# Designing a minibinder against mycothiol acetyltransferase

The target is mycothiol acetyltransferase.

Target sequence: MTAPLEVRDARVEDADAVASIHVRSWRAAYRGLIDQEVLDSLSIPERAANWRRFIAEPLPTSLGILVAVRDGAVLGWASLGSGRDVDGVDDGEVYGIYADPDAWSTGVGRALLTAAEERIVDAGHTRAYLWVLDGNDRADAFYARQSWELDGATKIDERAGFTLREHRRMKMLAR

Starting binder: MARPLPDGFALLQTESRSVRIRSPRGRVFTVENLDFNNPDKVEARRDDGGDAEADPDFERLAQLARRALFRNFMR

All structures and binding effects here are computed estimates that only experiments could confirm.

## Step 1: arginine 67 to lysine

Problem: Can lysine stand in for the binder's Arg67?

Solution: Predicted affinity falls. Arginine forms a salt bridge with the target's Glu57 and rests against Leu59. The lysine version has no reliably modelled placement, so contacts cannot explain the loss. The starting binder remains the current lead.

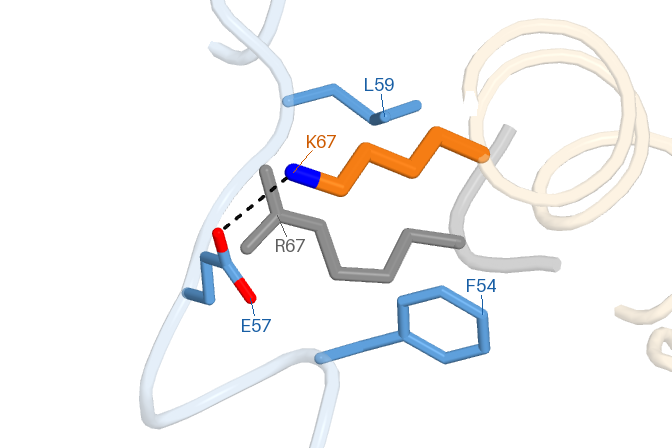
Arginine 67 to lysine near target Phe54, Glu57 and Leu59, with the old side chain gray, the new one orange and target residues blue. The close-ups each come from a single predicted structure, whose polar contacts are dashed; the discussion ignores those that don't recur across predictions.

## Step 2: proline 6 to asparagine

Problem: What happens when this binder strand trades proline for a polar residue?

Solution: The predicted gain is large, and this becomes the current lead. Both residues lie against the target's Pro60, so the local contact explains little. A freer backbone may let the binder settle differently: its Phe70 now reaches target Arg47, and its Arg71 reaches Leu59.

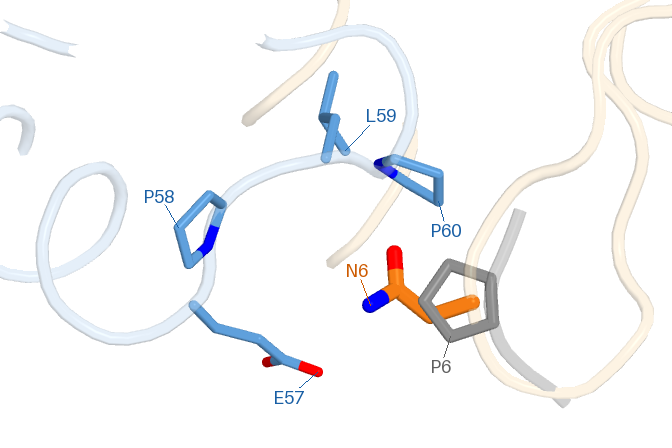
Proline 6 to asparagine beside target Glu57, Pro58, Leu59 and Pro60.

## Step 3: arginine 71 to aspartate

Problem: How does reversing this charge on the binder's helix play out?

Solution: Predicted affinity falls sharply. Aspartate still touches the target's Phe54, Arg84 and Tyr95, but loses Leu59 and the hydrogen bonds to Thr61 and Tyr95. A short acid is probably costly to bury against aromatic rings.

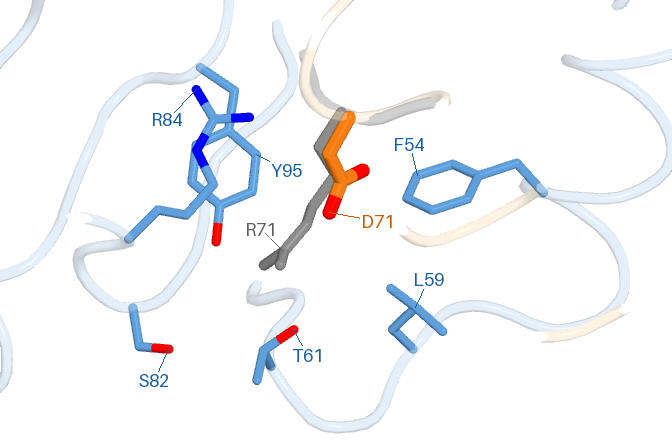
Arginine 71 to aspartate among target Phe54, Leu59, Thr61, Arg84 and Tyr95.

## Step 4: arginine 60 to tyrosine

Problem: Does an aromatic ring suit this helical position?

Solution: The mutant is a poorer predicted binder. Arginine pairs with the target's Glu57, whereas tyrosine finds no lasting partner. The missing salt bridge is the likely cost.

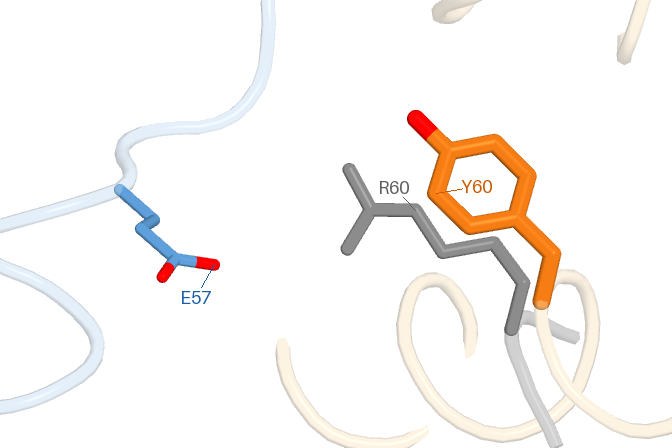
Arginine 60 to tyrosine near target Glu57.

## Step 5: phenylalanine 73 to glutamine

Problem: What does an amide do in place of this ring, late in the helix?

Solution: The design is predicted to bind more tightly and becomes the current lead. A backbone hydrogen bond to the target's His22 gives way to glancing contacts with Trp26, Arg47 and Arg159. These hardly explain the gain, though glutamine may suit the charged surroundings better.

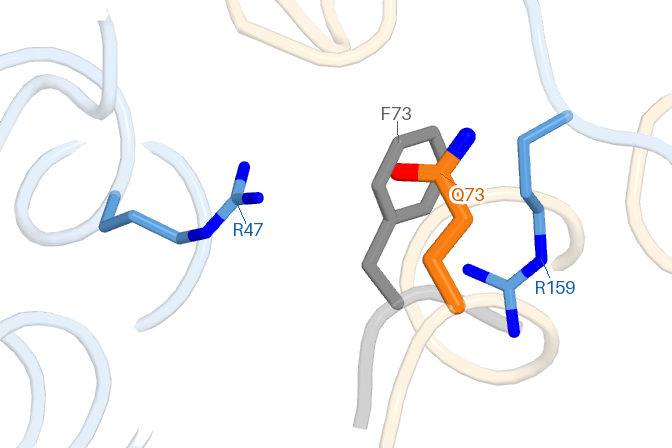
Phenylalanine 73 to glutamine near target Arg47 and Arg159.

## Step 6: arginine 71 to isoleucine

Problem: Can a branched hydrocarbon do this arginine's job?

Solution: Predicted affinity is about level, so the current lead stays. Isoleucine gives up the target's Thr61 and Leu59, keeps Phe54 and Tyr95, and adds Trp51. Nonpolar packing apparently makes up for the lost hydrogen bond.

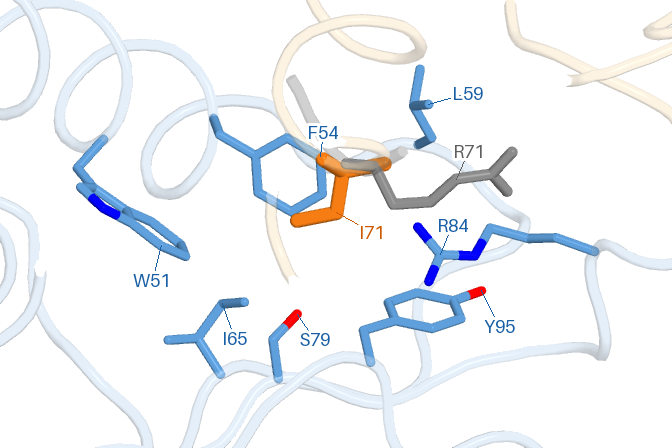
Isoleucine replacing arginine 71 near target Trp51, Phe54, Leu59 and Tyr95.

## Step 7: arginine 71 to methionine

Problem: What about a flexible, uncharged chain here?

Solution: There is little predicted change, and arginine stays. Methionine covers the target's Phe54, Leu59 and Tyr95 without bonding to Thr61. This suggests that arginine's hydrocarbon stem matters more than its charged tip.

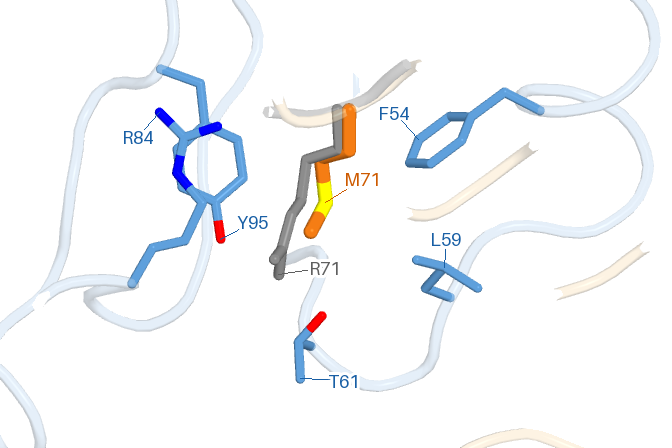
Methionine replacing arginine 71 near target Phe54, Leu59, Thr61 and Tyr95.

## Step 8: aspartate 40 to arginine

Problem: Does the sign of the charge matter in this binder loop?

Solution: The predicted effect is neutral, and the mutation is dropped. Aspartate pairs with the target's Arg53 but sits near Glu46; arginine pairs with Glu46 but sits near Arg53. Attraction and repulsion seem simply to trade places.

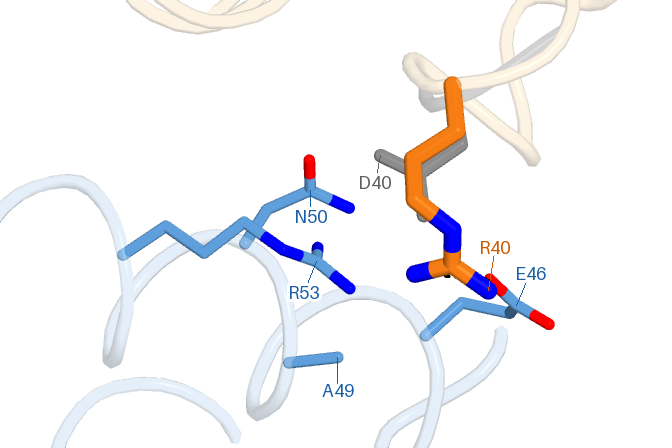
Aspartate 40 to arginine near target Glu46 and Arg53.

## Step 9: phenylalanine 70 to tyrosine

Problem: What does adding a hydroxyl to this helix ring do?

Solution: The result is a predicted loss. Tyrosine keeps the packing against the target's Asn50, Trp51 and Phe54 and even adds a hydrogen bond to Trp51. That bond may not repay the cost of pulling the hydroxyl out of water.

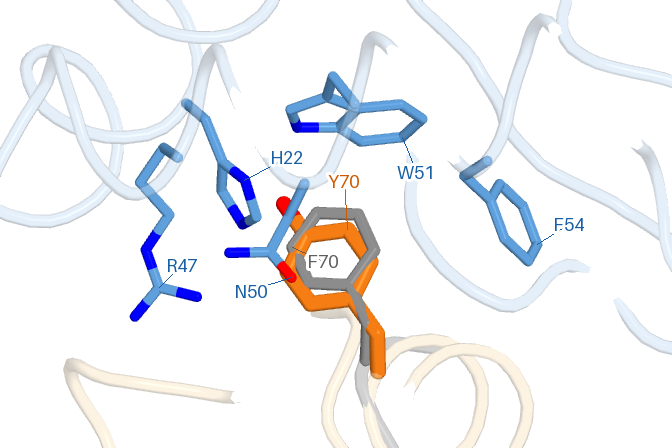
Phenylalanine 70 to tyrosine beside target Asn50, Trp51 and Phe54.

## Step 10: arginine 75 to glutamate

Problem: How does the binder's last residue respond to charge reversal?

Solution: Predicted affinity hardly moves, so arginine remains. Salt bridges to the target's Asp157 and Glu166 become like-charge encounters, but arginine's unfavorable closeness to Arg84, Lys155 and Arg159 ends. These effects may cancel, while the backbone hydrogen bond to target Tyr98 persists.

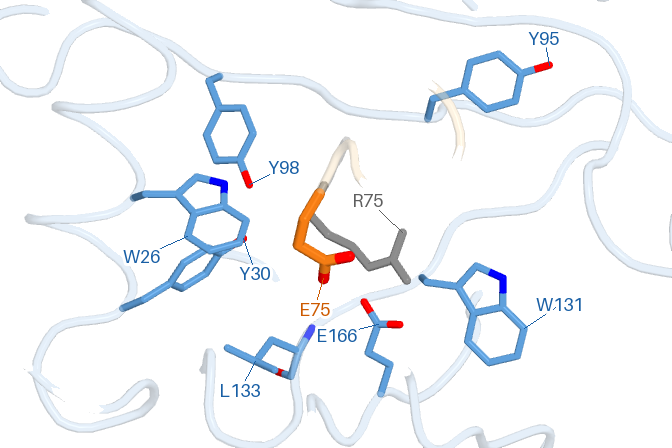
Arginine 75 to glutamate near target Trp26, Tyr98 and Glu166.

## Step 11: leucine 5 to asparagine

Problem: Can this strand position take a polar side chain?

Solution: The predicted effect is negative. Leucine grazes the target's Leu59 and Pro60, and asparagine only Pro60. So small a difference explains little, although binder Arg3 and Arg75 also lose hydrogen bonds to the target's backbone.

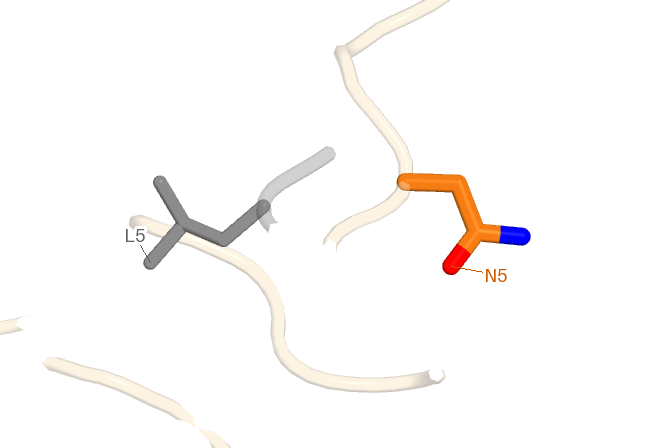
Leucine 5 to asparagine, with the old binder laid onto the new pose and no target residue near enough to draw.

## Step 12: arginine 71 to aspartate

Problem: How does this mutation fare now that the binder carries Gln73?

Solution: Again the predicted loss is large. Aspartate touches the target's Phe54, Leu59 and Tyr95 and lacks the Thr61 hydrogen bond, just like the tolerated methionine. Burying a negative charge is therefore the likelier culprit.

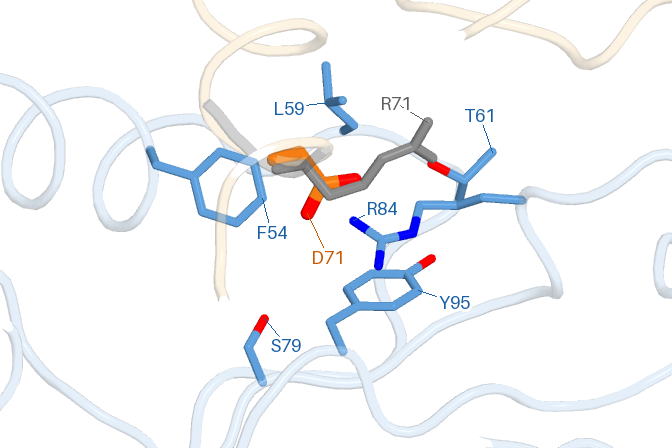
Aspartate replacing arginine 71 near target Phe54, Leu59, Thr61 and Tyr95.

## Step 13: leucine 34 to tyrosine

Problem: What does a larger side chain do in this loop?

Solution: Predicted binding is essentially unchanged, and leucine stays. Either residue merely brushes the target's Ala160, so the ring seems to find nothing more to grip.

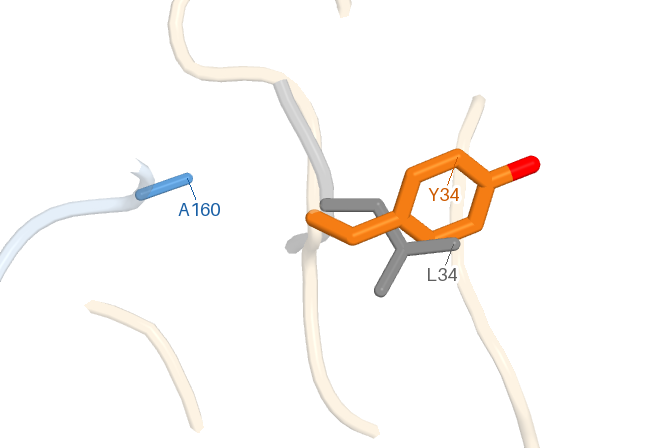
Leucine 34 to tyrosine near target Ala160.

## Step 14: arginine 67 to lysine

Problem: How does lysine behave here with Asn6 and Gln73 in the binder?

Solution: Predicted affinity rises, making this the current lead. Lysine retains arginine's salt bridge and hydrogen bond to the target's Glu57, plus the packing against Phe54 and Leu59. Elsewhere, the backbones of binder Gln73 and Arg75 gain hydrogen bonds to target His22 and Trp26. The contrast with step 1 suggests that this mutation depends on the rest of the binder.

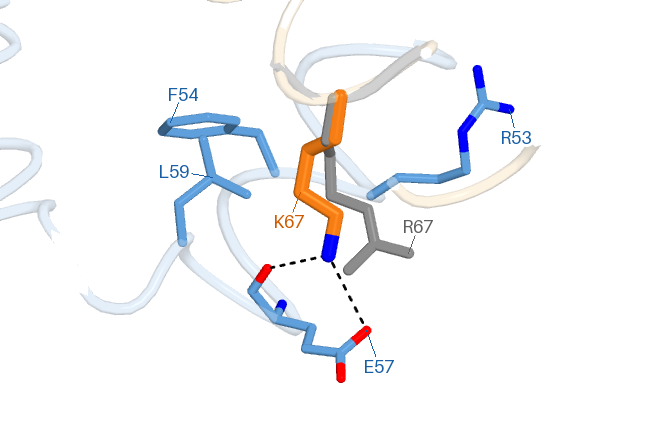
Arginine 67 to lysine beside target Arg53, Phe54, Glu57 and Leu59.

## Step 15: leucine 34 to glycine

Problem: What follows from removing this loop side chain altogether?

Solution: The mutant is predicted to bind more weakly. Only a faint touch on the target's Ala160 disappears at this position. Since tyrosine is tolerated, glycine may instead leave the loop too flexible.

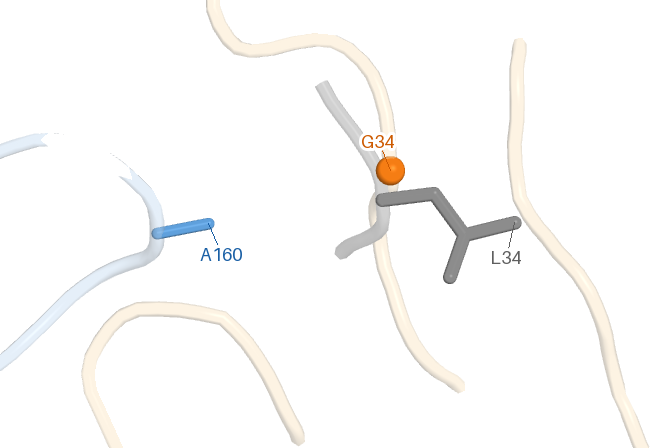
Leucine 34 to glycine near target Ala160.

## Step 16: phenylalanine 70 to histidine

Problem: Can a smaller, polar ring fill this helical position?

Solution: Predicted affinity falls. Histidine meets the same target residues, Asn50, Trp51 and Phe54, but probably offers them less nonpolar surface.

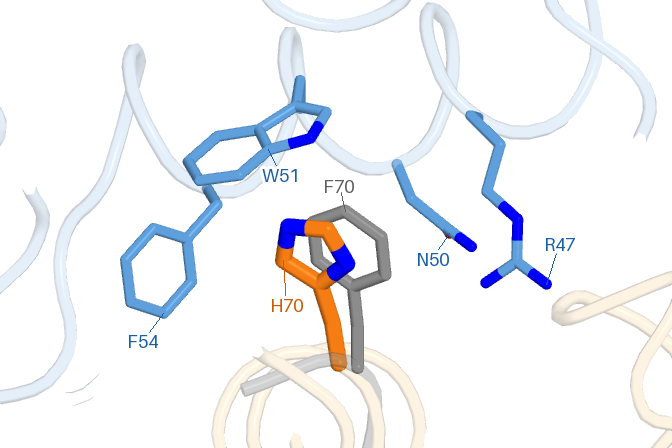
Phenylalanine 70 to histidine beside target Asn50, Trp51 and Phe54.

## Step 17: phenylalanine 70 to glutamate

Problem: How does an acid fare in the same place?

Solution: This is a much poorer predicted binder. Glutamate gains a salt bridge to the target's Arg47 but loses Trp51. Together with tyrosine and histidine, it points to a site that prefers a wholly nonpolar ring.

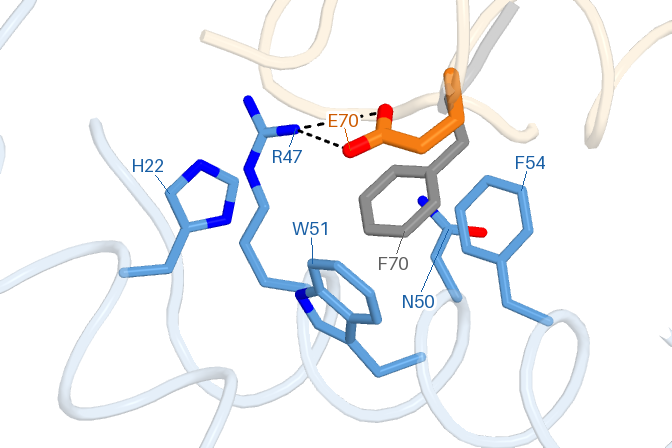
Phenylalanine 70 to glutamate near target Arg47, Asn50, Trp51 and Phe54.

## Step 18: lysine 67 to tyrosine

Problem: Can tyrosine take over from lysine on the helix?

Solution: It brings a predicted loss, so lysine stays. Tyrosine hydrogen-bonds to the target's Glu57 and touches Arg53 and Leu59, but the salt bridge and Phe54 contact vanish. A neutral ring seems a poorer partner for Glu57.

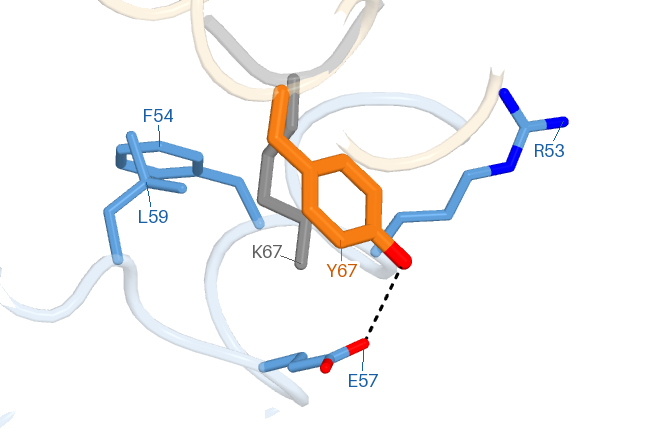
Lysine 67 to tyrosine beside target Arg53, Phe54, Glu57 and Leu59.

## What the predictions favor

The best design comes from step 14 and combines proline 6 to asparagine, phenylalanine 73 to glutamine and arginine 67 to lysine. It is a far better predicted binder than the start, with a confidently modelled interface.

Final binder: MARPLNDGFALLQTESRSVRIRSPRGRVFTVENLDFNNPDKVEARRDDGGDAEADPDFERLAQLARKALFRNQMR

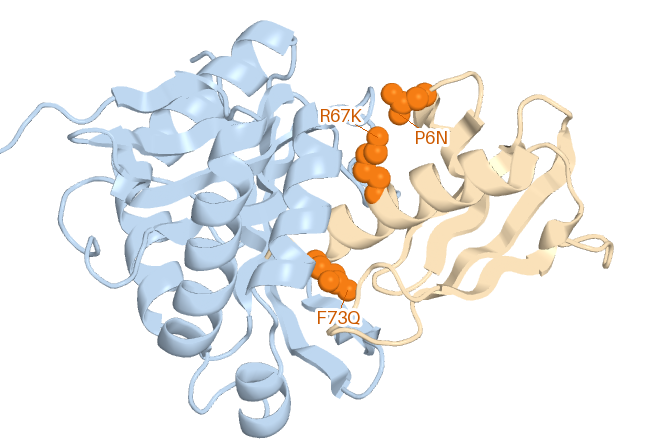
The final complex, with the target pale blue, the binder pale orange and the mutated side chains as orange spheres.

The predictions favor nonpolar packing on the target's Trp51, Phe54, Leu59 and Tyr95. Binder position 70 does best with phenylalanine, while 71 accepts arginine, isoleucine or methionine. Binder Met74 shares this patch and Phe36 covers another around target Trp26 and Phe162, though neither is tested by mutation.

Beside the target's Glu57, the predictions favor positive charges at binder positions 60 and 67, with lysine preferred at 67 only in the later background. They also favor asparagine at 6, glutamine at 73 and leucine at 5, while either charge serves at 40 and 75.

They argue against tyrosine at binder positions 60 and 67, glycine at 34, polar rings at 70 and, above all, acids at 70 or 71 against the target's aromatic patch.